# A minibinder against a Streptomycetaceae 2'-5' RNA ligase

The target, a 2'-5' RNA ligase from Streptomycetaceae: METFFSDAKLWRDGPYPHFLVLLREHPAYQAYARAHRDLLEQHPLGVIPGEWLHATIQGIHHRVSAGQLDELKAAARDELREMEPFSVQIGPVWPGVTAVTAAVYPEDGMTELNRRVRRAAARIPGIAMRPAESRFWAHSTLAYAREEFDDRRLNRALRALRPARVDITIDRVHLVNLHQDPAAGYYTWGVLEEFRLGA

The starting binder, 78 residues long: MSSAYYFNENDEDYDGMLDKLYHLLNREIDEHPEKSSSESRSSAIAYMKSLLSQGLTADEIYEKYMKYLKKLFSNDDD

Backbone model:
Amino acid sequence: METFFSDAKLWRDGPYPHFLVLLREHPAYQAYARAHRDLLEQHPLGVIPGEWLHATIQGIHHRVSAGQLDELKAAARDELREMEPFSVQIGPVWPGVTAVTAAVYPEDGMTELNRRVRRAAARIPGIAMRPAESRFWAHSTLAYAREEFDDRRLNRALRALRPARVDITIDRVHLVNLHQDPAAGYYTWGVLEEFRLGA
Amino acid sequence: MSSAYYFNENDEDYDGMLDKLYHLLNREIDEHPEKSSSESRSSAIAYMKSLLSQGLTADEIYEKYMKYLKKLFSNDDD
């Protein structure tokens, strides 16, 4: 695995707004993540505490003004208003190139969240995002690599551990101010707004 | 609007794309454990890095990589 918080990835003027599914209030996923903690702590990883577990829907990798933020909140409320809650299964967990991630199945619900929040952001002058992709990668990160290391032992141990996948229901998304904490090895945030699905 | 983006190793989106492609590789290995080897994993990793250097769009990278993985894991010699 390779270092996640490389120089190119460090934000000079963060925090930056992100749309996240917050997983801190999902007991099944909290238990699922805890089942991996002792293993992950044996490797050079920033293991994400339960309160900072999340699934990213869309990041905005620049600062926004207070006016842009107010417009973004209103636009996101409009785009998400009639979206229904949905269920996902989370797992298994694999080492990636820079992060240890849990898969999310099916991807359809989080893909729809992504599409709707991107439409909201596109309405706001001065907000930039990468071009839309036909595929959205739904995942939740459990740990970020602190340094380069051989992941063969980690990969074998993750496969041998492999707890049963967990079902959760997603009924809200949050807009947050996302902070990098490279010393801790993960992200933290302050909540800016909550958007309930099915409301 | 042009959707073509050139990836490079200093781009914060470069690692994100690598992790996406690596996730697809891990899924193939889980579904076809008898077909995986250190050589097939090494080949797949080398190919994903090669694709990221070709000035392709994300969708072009996904299309080529998925075709490659299907060939690598579906066509063991009978």

The binder lays its first helix across the target's Trp94 to Thr98 stretch and nearby Trp137. Its N-terminal loop reaches the target's Lys9, His61 and Arg130, its second helix touches the target's Glu2, and its third meets the target loop from Glu133 to Arg135.

Every structure and effect here comes from a computer prediction of the complex, with nothing measured. Each round makes one change to the current lead, the best binder up to that point.

## The first helix and its surroundings

Round 1 puts histidine in place of Asn26, and this binder is predicted to bind far more weakly than the starting design. On the first helix, Asn26 rests against the target's Trp94 and hydrogen bonds to the backbone of its Pro95. With histidine, the binder cannot be placed reliably. A larger ring probably cannot reproduce the amide's fit against that backbone.

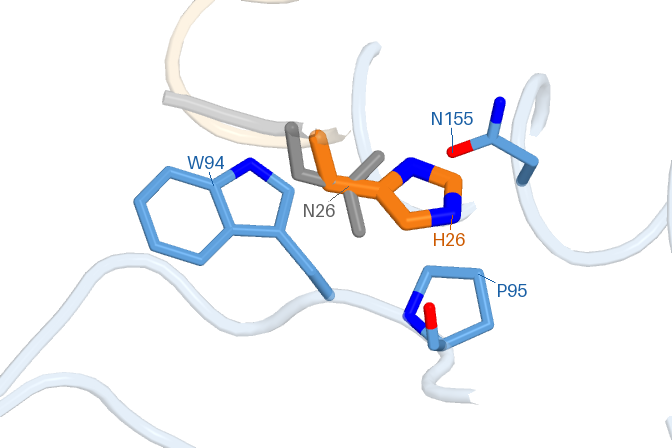
Histidine (orange) in place of Asn26 (gray), with the target's Trp94, Pro95 and Asn155 in blue. These views use one predicted model apiece and draw its polar contacts as dashes; the text counts only contacts that most of the models share.

In round 2, with glycine in place of Ser38, predicted affinity is maintained. Neither residue makes a lasting contact with the target from this spot on the second helix, which may explain the indifference. Serine stays.

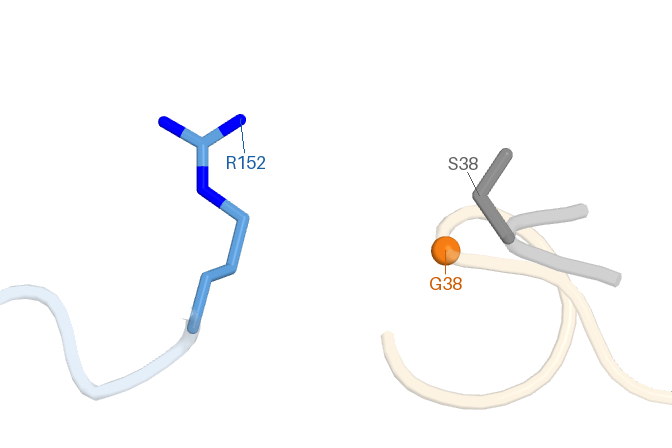
Glycine in place of Ser38, with the target's Arg152.

In round 3, glutamate in place of Asp13 gives a binder modelled as equivalent to the current lead. At the start of the first helix, the longer acid still touches the target's Arg130 but loses aspartate's salt bridge to it. Either that bridge matters little, or a new one from binder Arg41 to target Asp151 compensates. The change is not kept.

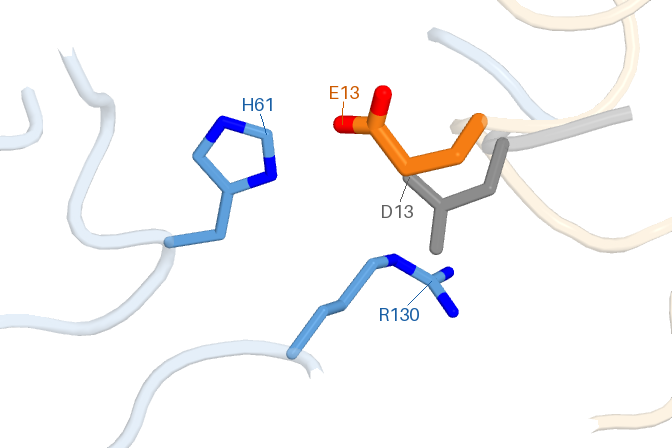
Glutamate in place of Asp13, with the target's His61 and Arg130.

The outcome of round 4, isoleucine in place of Leu18, is a large loss of predicted binding. Both side chains touch the target's Val97, but the binder shifts. Its Tyr5 leaves the target's Arg130 and Pro131, and its Ala58 leaves the target's Glu133, while its Arg41 gains a salt bridge to target Asp151. Isoleucine branches close to the backbone, which may seat the first helix differently.

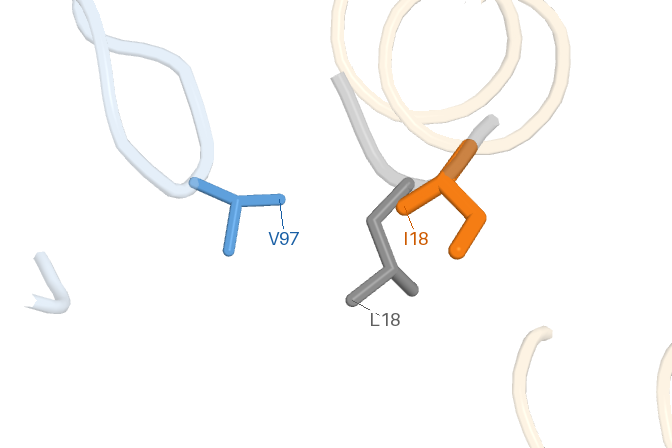
Isoleucine in place of Leu18, beside the target's Val97.

Round 5 puts leucine in place of Arg27, and this binder is expected to bind more strongly than the current lead. Arginine lies against the target's Trp94 and Tyr105, whereas leucine touches only Trp94. Shedding the bulky guanidinium group may let the first helix settle better there.

Elsewhere, binder Tyr6 gains a backbone hydrogen bond to target Arg130, and binder Asn10 and Glu12 reach target Ala8 and Trp11. Binder Asp15 no longer sits near the like charge of target Glu2, though binder Asp13 loses its salt bridge and Asp19 its packing against target Val97. Leu27 is carried forward.

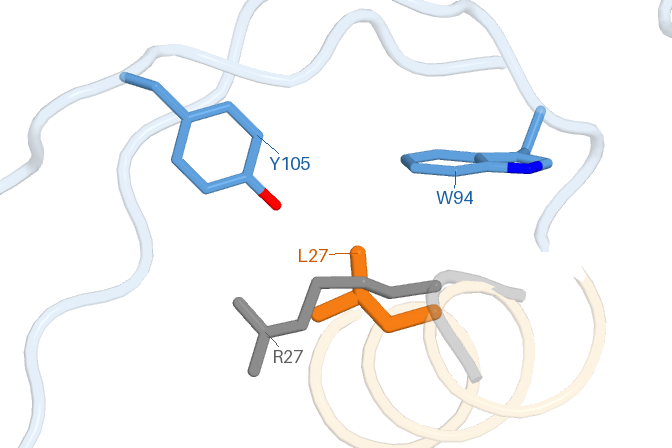
Leucine in place of Arg27, with the target's Trp94 and Tyr105.

## Along the target's Trp94 to Thr98 stretch

In round 6, with tyrosine in place of Asp19, predicted affinity falls steeply. Asp19 hydrogen bonds to the backbone of the target's Val97 and Thr98 and to the Thr98 side chain, while nestling against target Trp137. The variant has no dependable docking position. A large phenol presumably cannot replace a compact carboxylate that accepts several hydrogen bonds at once.

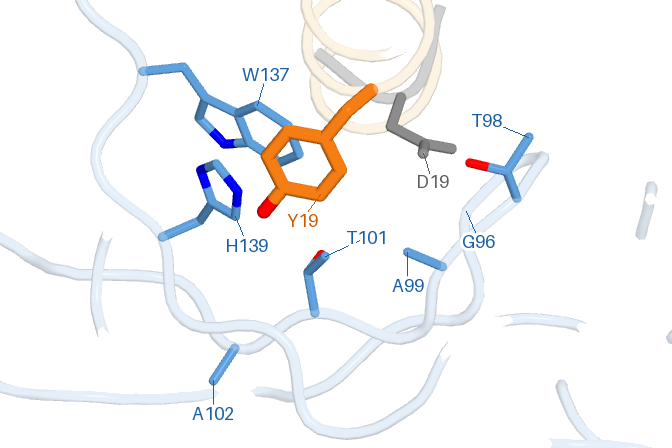
Tyrosine in place of Asp19, laid onto the earlier design's pose, with target residues including Gly96, Thr98 and Trp137.

Round 7 returns to isoleucine in place of Leu18, now alongside Leu27, and the prediction is a far poorer binder than the current lead. Leucine still meets the target's Val97, but with isoleucine the whole binding arrangement becomes uncertain. The same loss in two backgrounds suggests that shape matters here, beyond being hydrophobic.

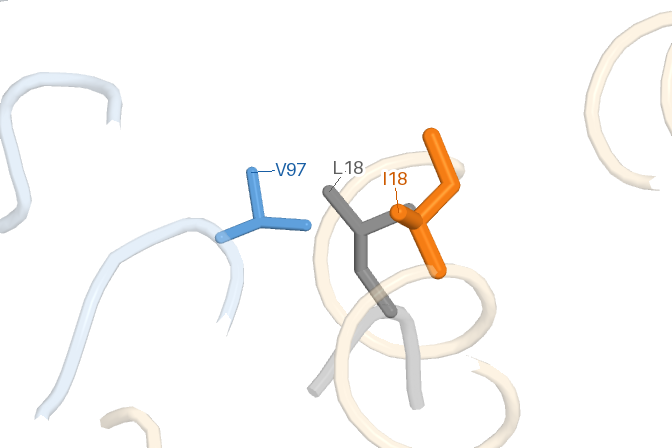
Isoleucine in place of Leu18, with the target's Val97.

The outcome of round 8, tryptophan in place of Asp30, is a large loss of computed binding. Late in the first helix, Asp30 touches and hydrogen bonds to the target's Trp94 and forms salt bridges with its Arg159 and Arg162. No trustworthy complex emerges for the variant, probably because an indole adds bulk and offers the arginines no negative charge.

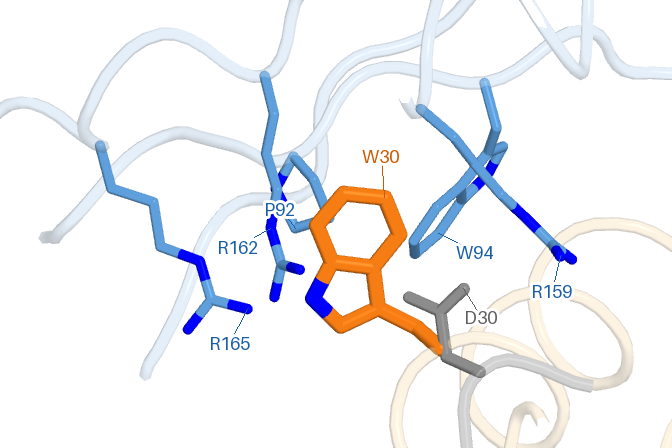
Tryptophan in place of Asp30, with target residues including Trp94, Arg159 and Arg162.

Round 9 puts tryptophan in place of Asn26, and this binder is predicted to bind far more weakly than the current lead. Asparagine's fit against the target's Trp94 and Pro95 backbone gives way to an unsettled placement. As with histidine, the likely reading is that a ring is too large for a spot suited to a small amide.

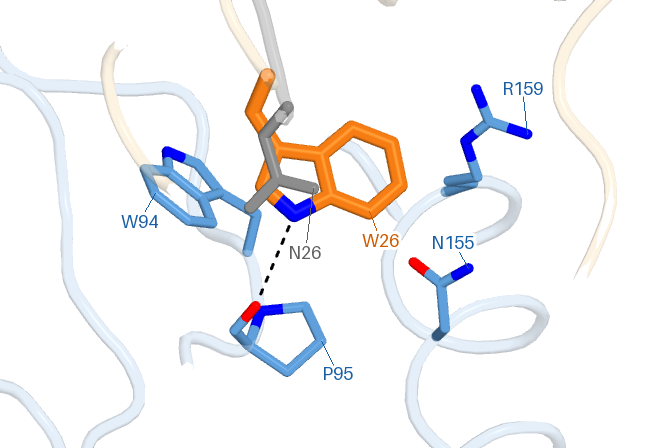
Tryptophan in place of Asn26, with the target's Trp94, Pro95, Asn155 and Arg159.

## Charged side chains on the first and second helices

In round 10, with methionine in place of Arg41, modelled affinity drops sharply. From the second helix, arginine only grazes the target's Asn155, and methionine makes no consistent contact. Binder Tyr6 loses its hydrogen bond to target Arg130, and binder Asp19 its packing against target Thr98, while binder Asp13 and Asn26 gain polar links to target Arg130 and Arg159. These contacts do not explain so large a loss.

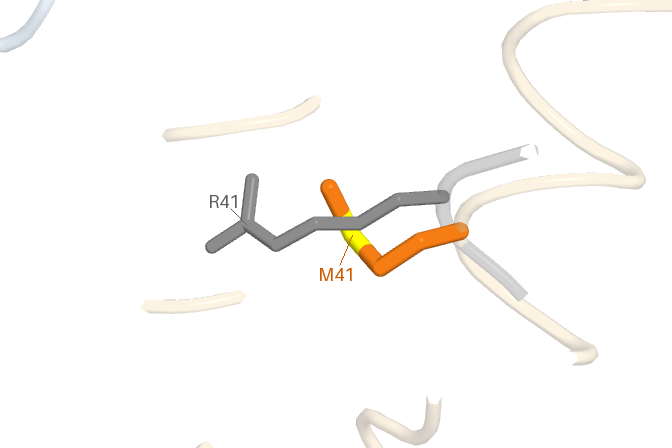
Methionine in place of Arg41, with the old binder laid onto the new pose and no target residue near enough to draw.

In round 11, glutamine in place of Lys20 makes for a much poorer predicted binder than the current lead. On the first helix, lysine forms a salt bridge with the target's Glu133, hydrogen bonds to the backbone of its Arg135 and lies along its Trp137. Glutamine keeps only the Trp137 contact, suggesting that the charged tip is what counts. Binder Tyr6 again loses its bond to target Arg130 as binder Asp13 regains its bridge.

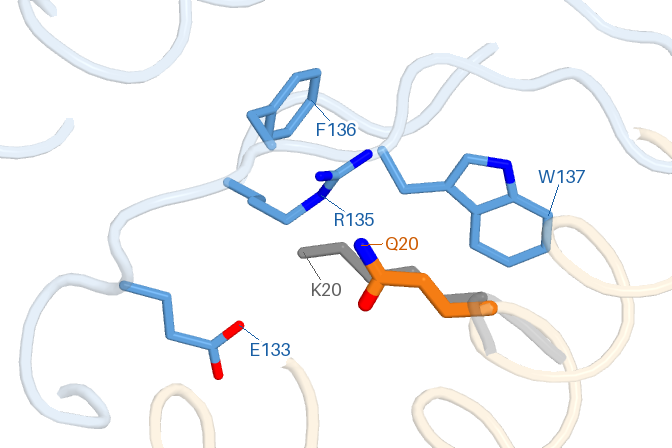
Glutamine in place of Lys20, with the target's Glu133, Arg135, Phe136 and Trp137.

The outcome of round 12, glycine in place of Asp15, is a gain in predicted binding. Early in the first helix, aspartate touches the target's Phe4, Lys9 and Thr98, with a salt bridge to Lys9. Glycine merely brushes Thr98.

The benefit may arise elsewhere, if removing the side chain lets the helix adjust. Binder Asp13 bridges to target Arg130, binder His23 hydrogen bonds to target Trp137, and binder Ile29 meets target Arg159, although binder Asn10 and Glu12 give up packing against target Ala8 and Trp11. Gly15 joins Leu27 in the current lead.

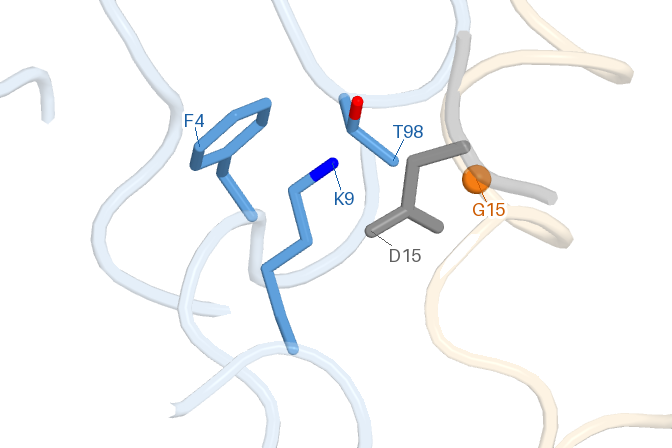
Glycine in place of Asp15, with the target's Phe4, Lys9 and Thr98.

## Beside the target's Trp94 and Trp137

Round 13 puts phenylalanine in place of His23, and this binder is expected to bind more weakly than the current lead. Both rings contact the target's Trp94 and Trp137 from the middle of the first helix. Phenylalanine also reaches target Ala103 but lacks histidine's hydrogen bond to Trp137, and the extra packing apparently does not repay that loss.

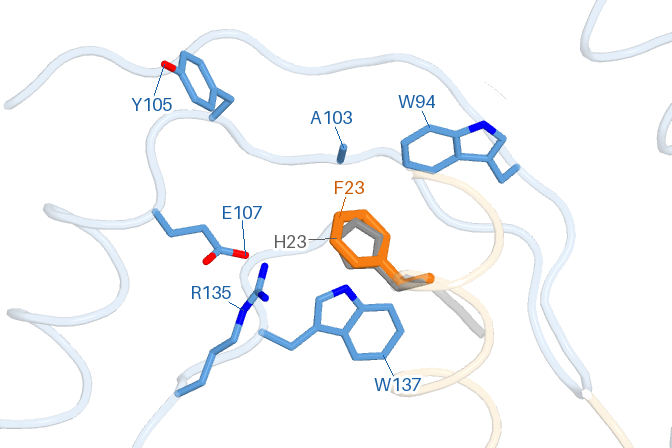
Phenylalanine in place of His23, with target residues including Trp94, Ala103 and Trp137.

In round 14, with lysine in place of Leu27, computed affinity holds about level. Leucine's contact with the target's Trp94 becomes a light touch on Trp94 and Tyr105. Binder His23 reaches target Ala103, while target Arg159 loses binder Ile29 and has the like charge of binder Arg41 nearby. Since lysine is tolerated, arginine's drawback at position 27 is probably shape more than charge. Leucine stays.

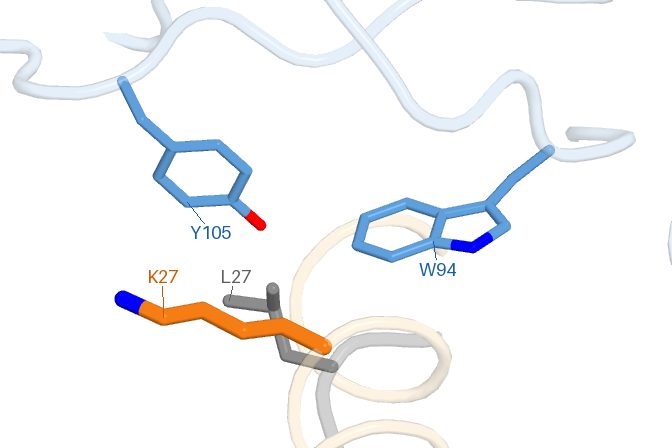
Lysine in place of Leu27, with the target's Trp94 and Tyr105.

## Near the target's N-terminus

In round 15, threonine in place of Glu12 gives a binder predicted to match the current lead. From the N-terminal loop, glutamate hydrogen bonds to the target's Trp11 and His61, whereas threonine makes a backbone hydrogen bond to its Lys9. This edge seems able to trade one polar contact for another. The change is not adopted.

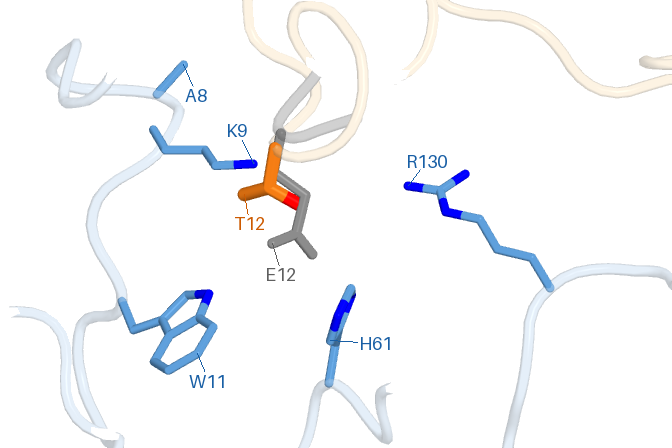
Threonine in place of Glu12, with target residues including Lys9, Trp11 and His61.

The outcome of round 16, arginine in place of Lys49, is no real difference in modelled binding. Either residue forms a salt bridge from the second helix to the target's Glu2, so the two positive groups appear interchangeable. Lysine remains.

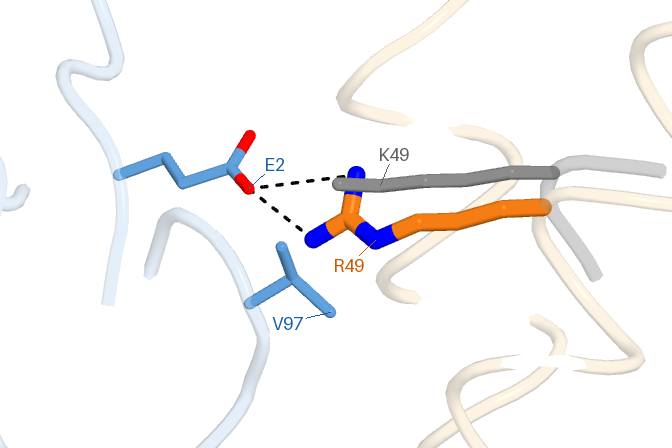
Arginine in place of Lys49, with the target's Glu2 and Val97.

## The interface as a whole

The best design carries glycine in place of Asp15 and leucine in place of Arg27. Its interface is modelled with confidence, and it is predicted to bind far better than the start.

Its sequence: MSSAYYFNENDEDYGGMLDKLYHLLNLEIDEHPEKSSSESRSSAIAYMKSLLSQGLTADEIYEKYMKYLKKLFSNDDD

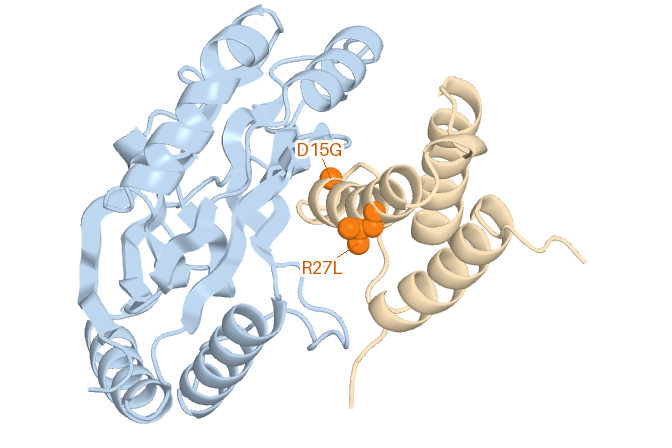
The final complex, with the target pale blue, the binder pale orange and the changes at binder positions 15 and 27 as orange spheres.

The predictions favor a helix presenting closely fitted polar groups to the target's Trp94 to Thr98 stretch and Trp137. On the binder, that means compact Asp19 and Asn26 for the target's backbone, a hydrogen-bonding ring at His23, positive Lys20 opposite target Glu133, and negative Asp30 opposite target Arg159 and Arg162. They also favor keeping binder Leu18 against target Val97 and, for unclear reasons, binder Arg41.

Glycine is preferred to aspartate at binder position 15, and leucine to arginine at 27, where lysine does about as well as leucine. Positions 12, 13, 38 and 49 tolerate the alternatives tried. What the predictions disfavor is a ring at 19, 26 or 30, branching near the backbone at 18, a purely hydrophobic ring at 23, and the neutral replacements tried at 20 and 41.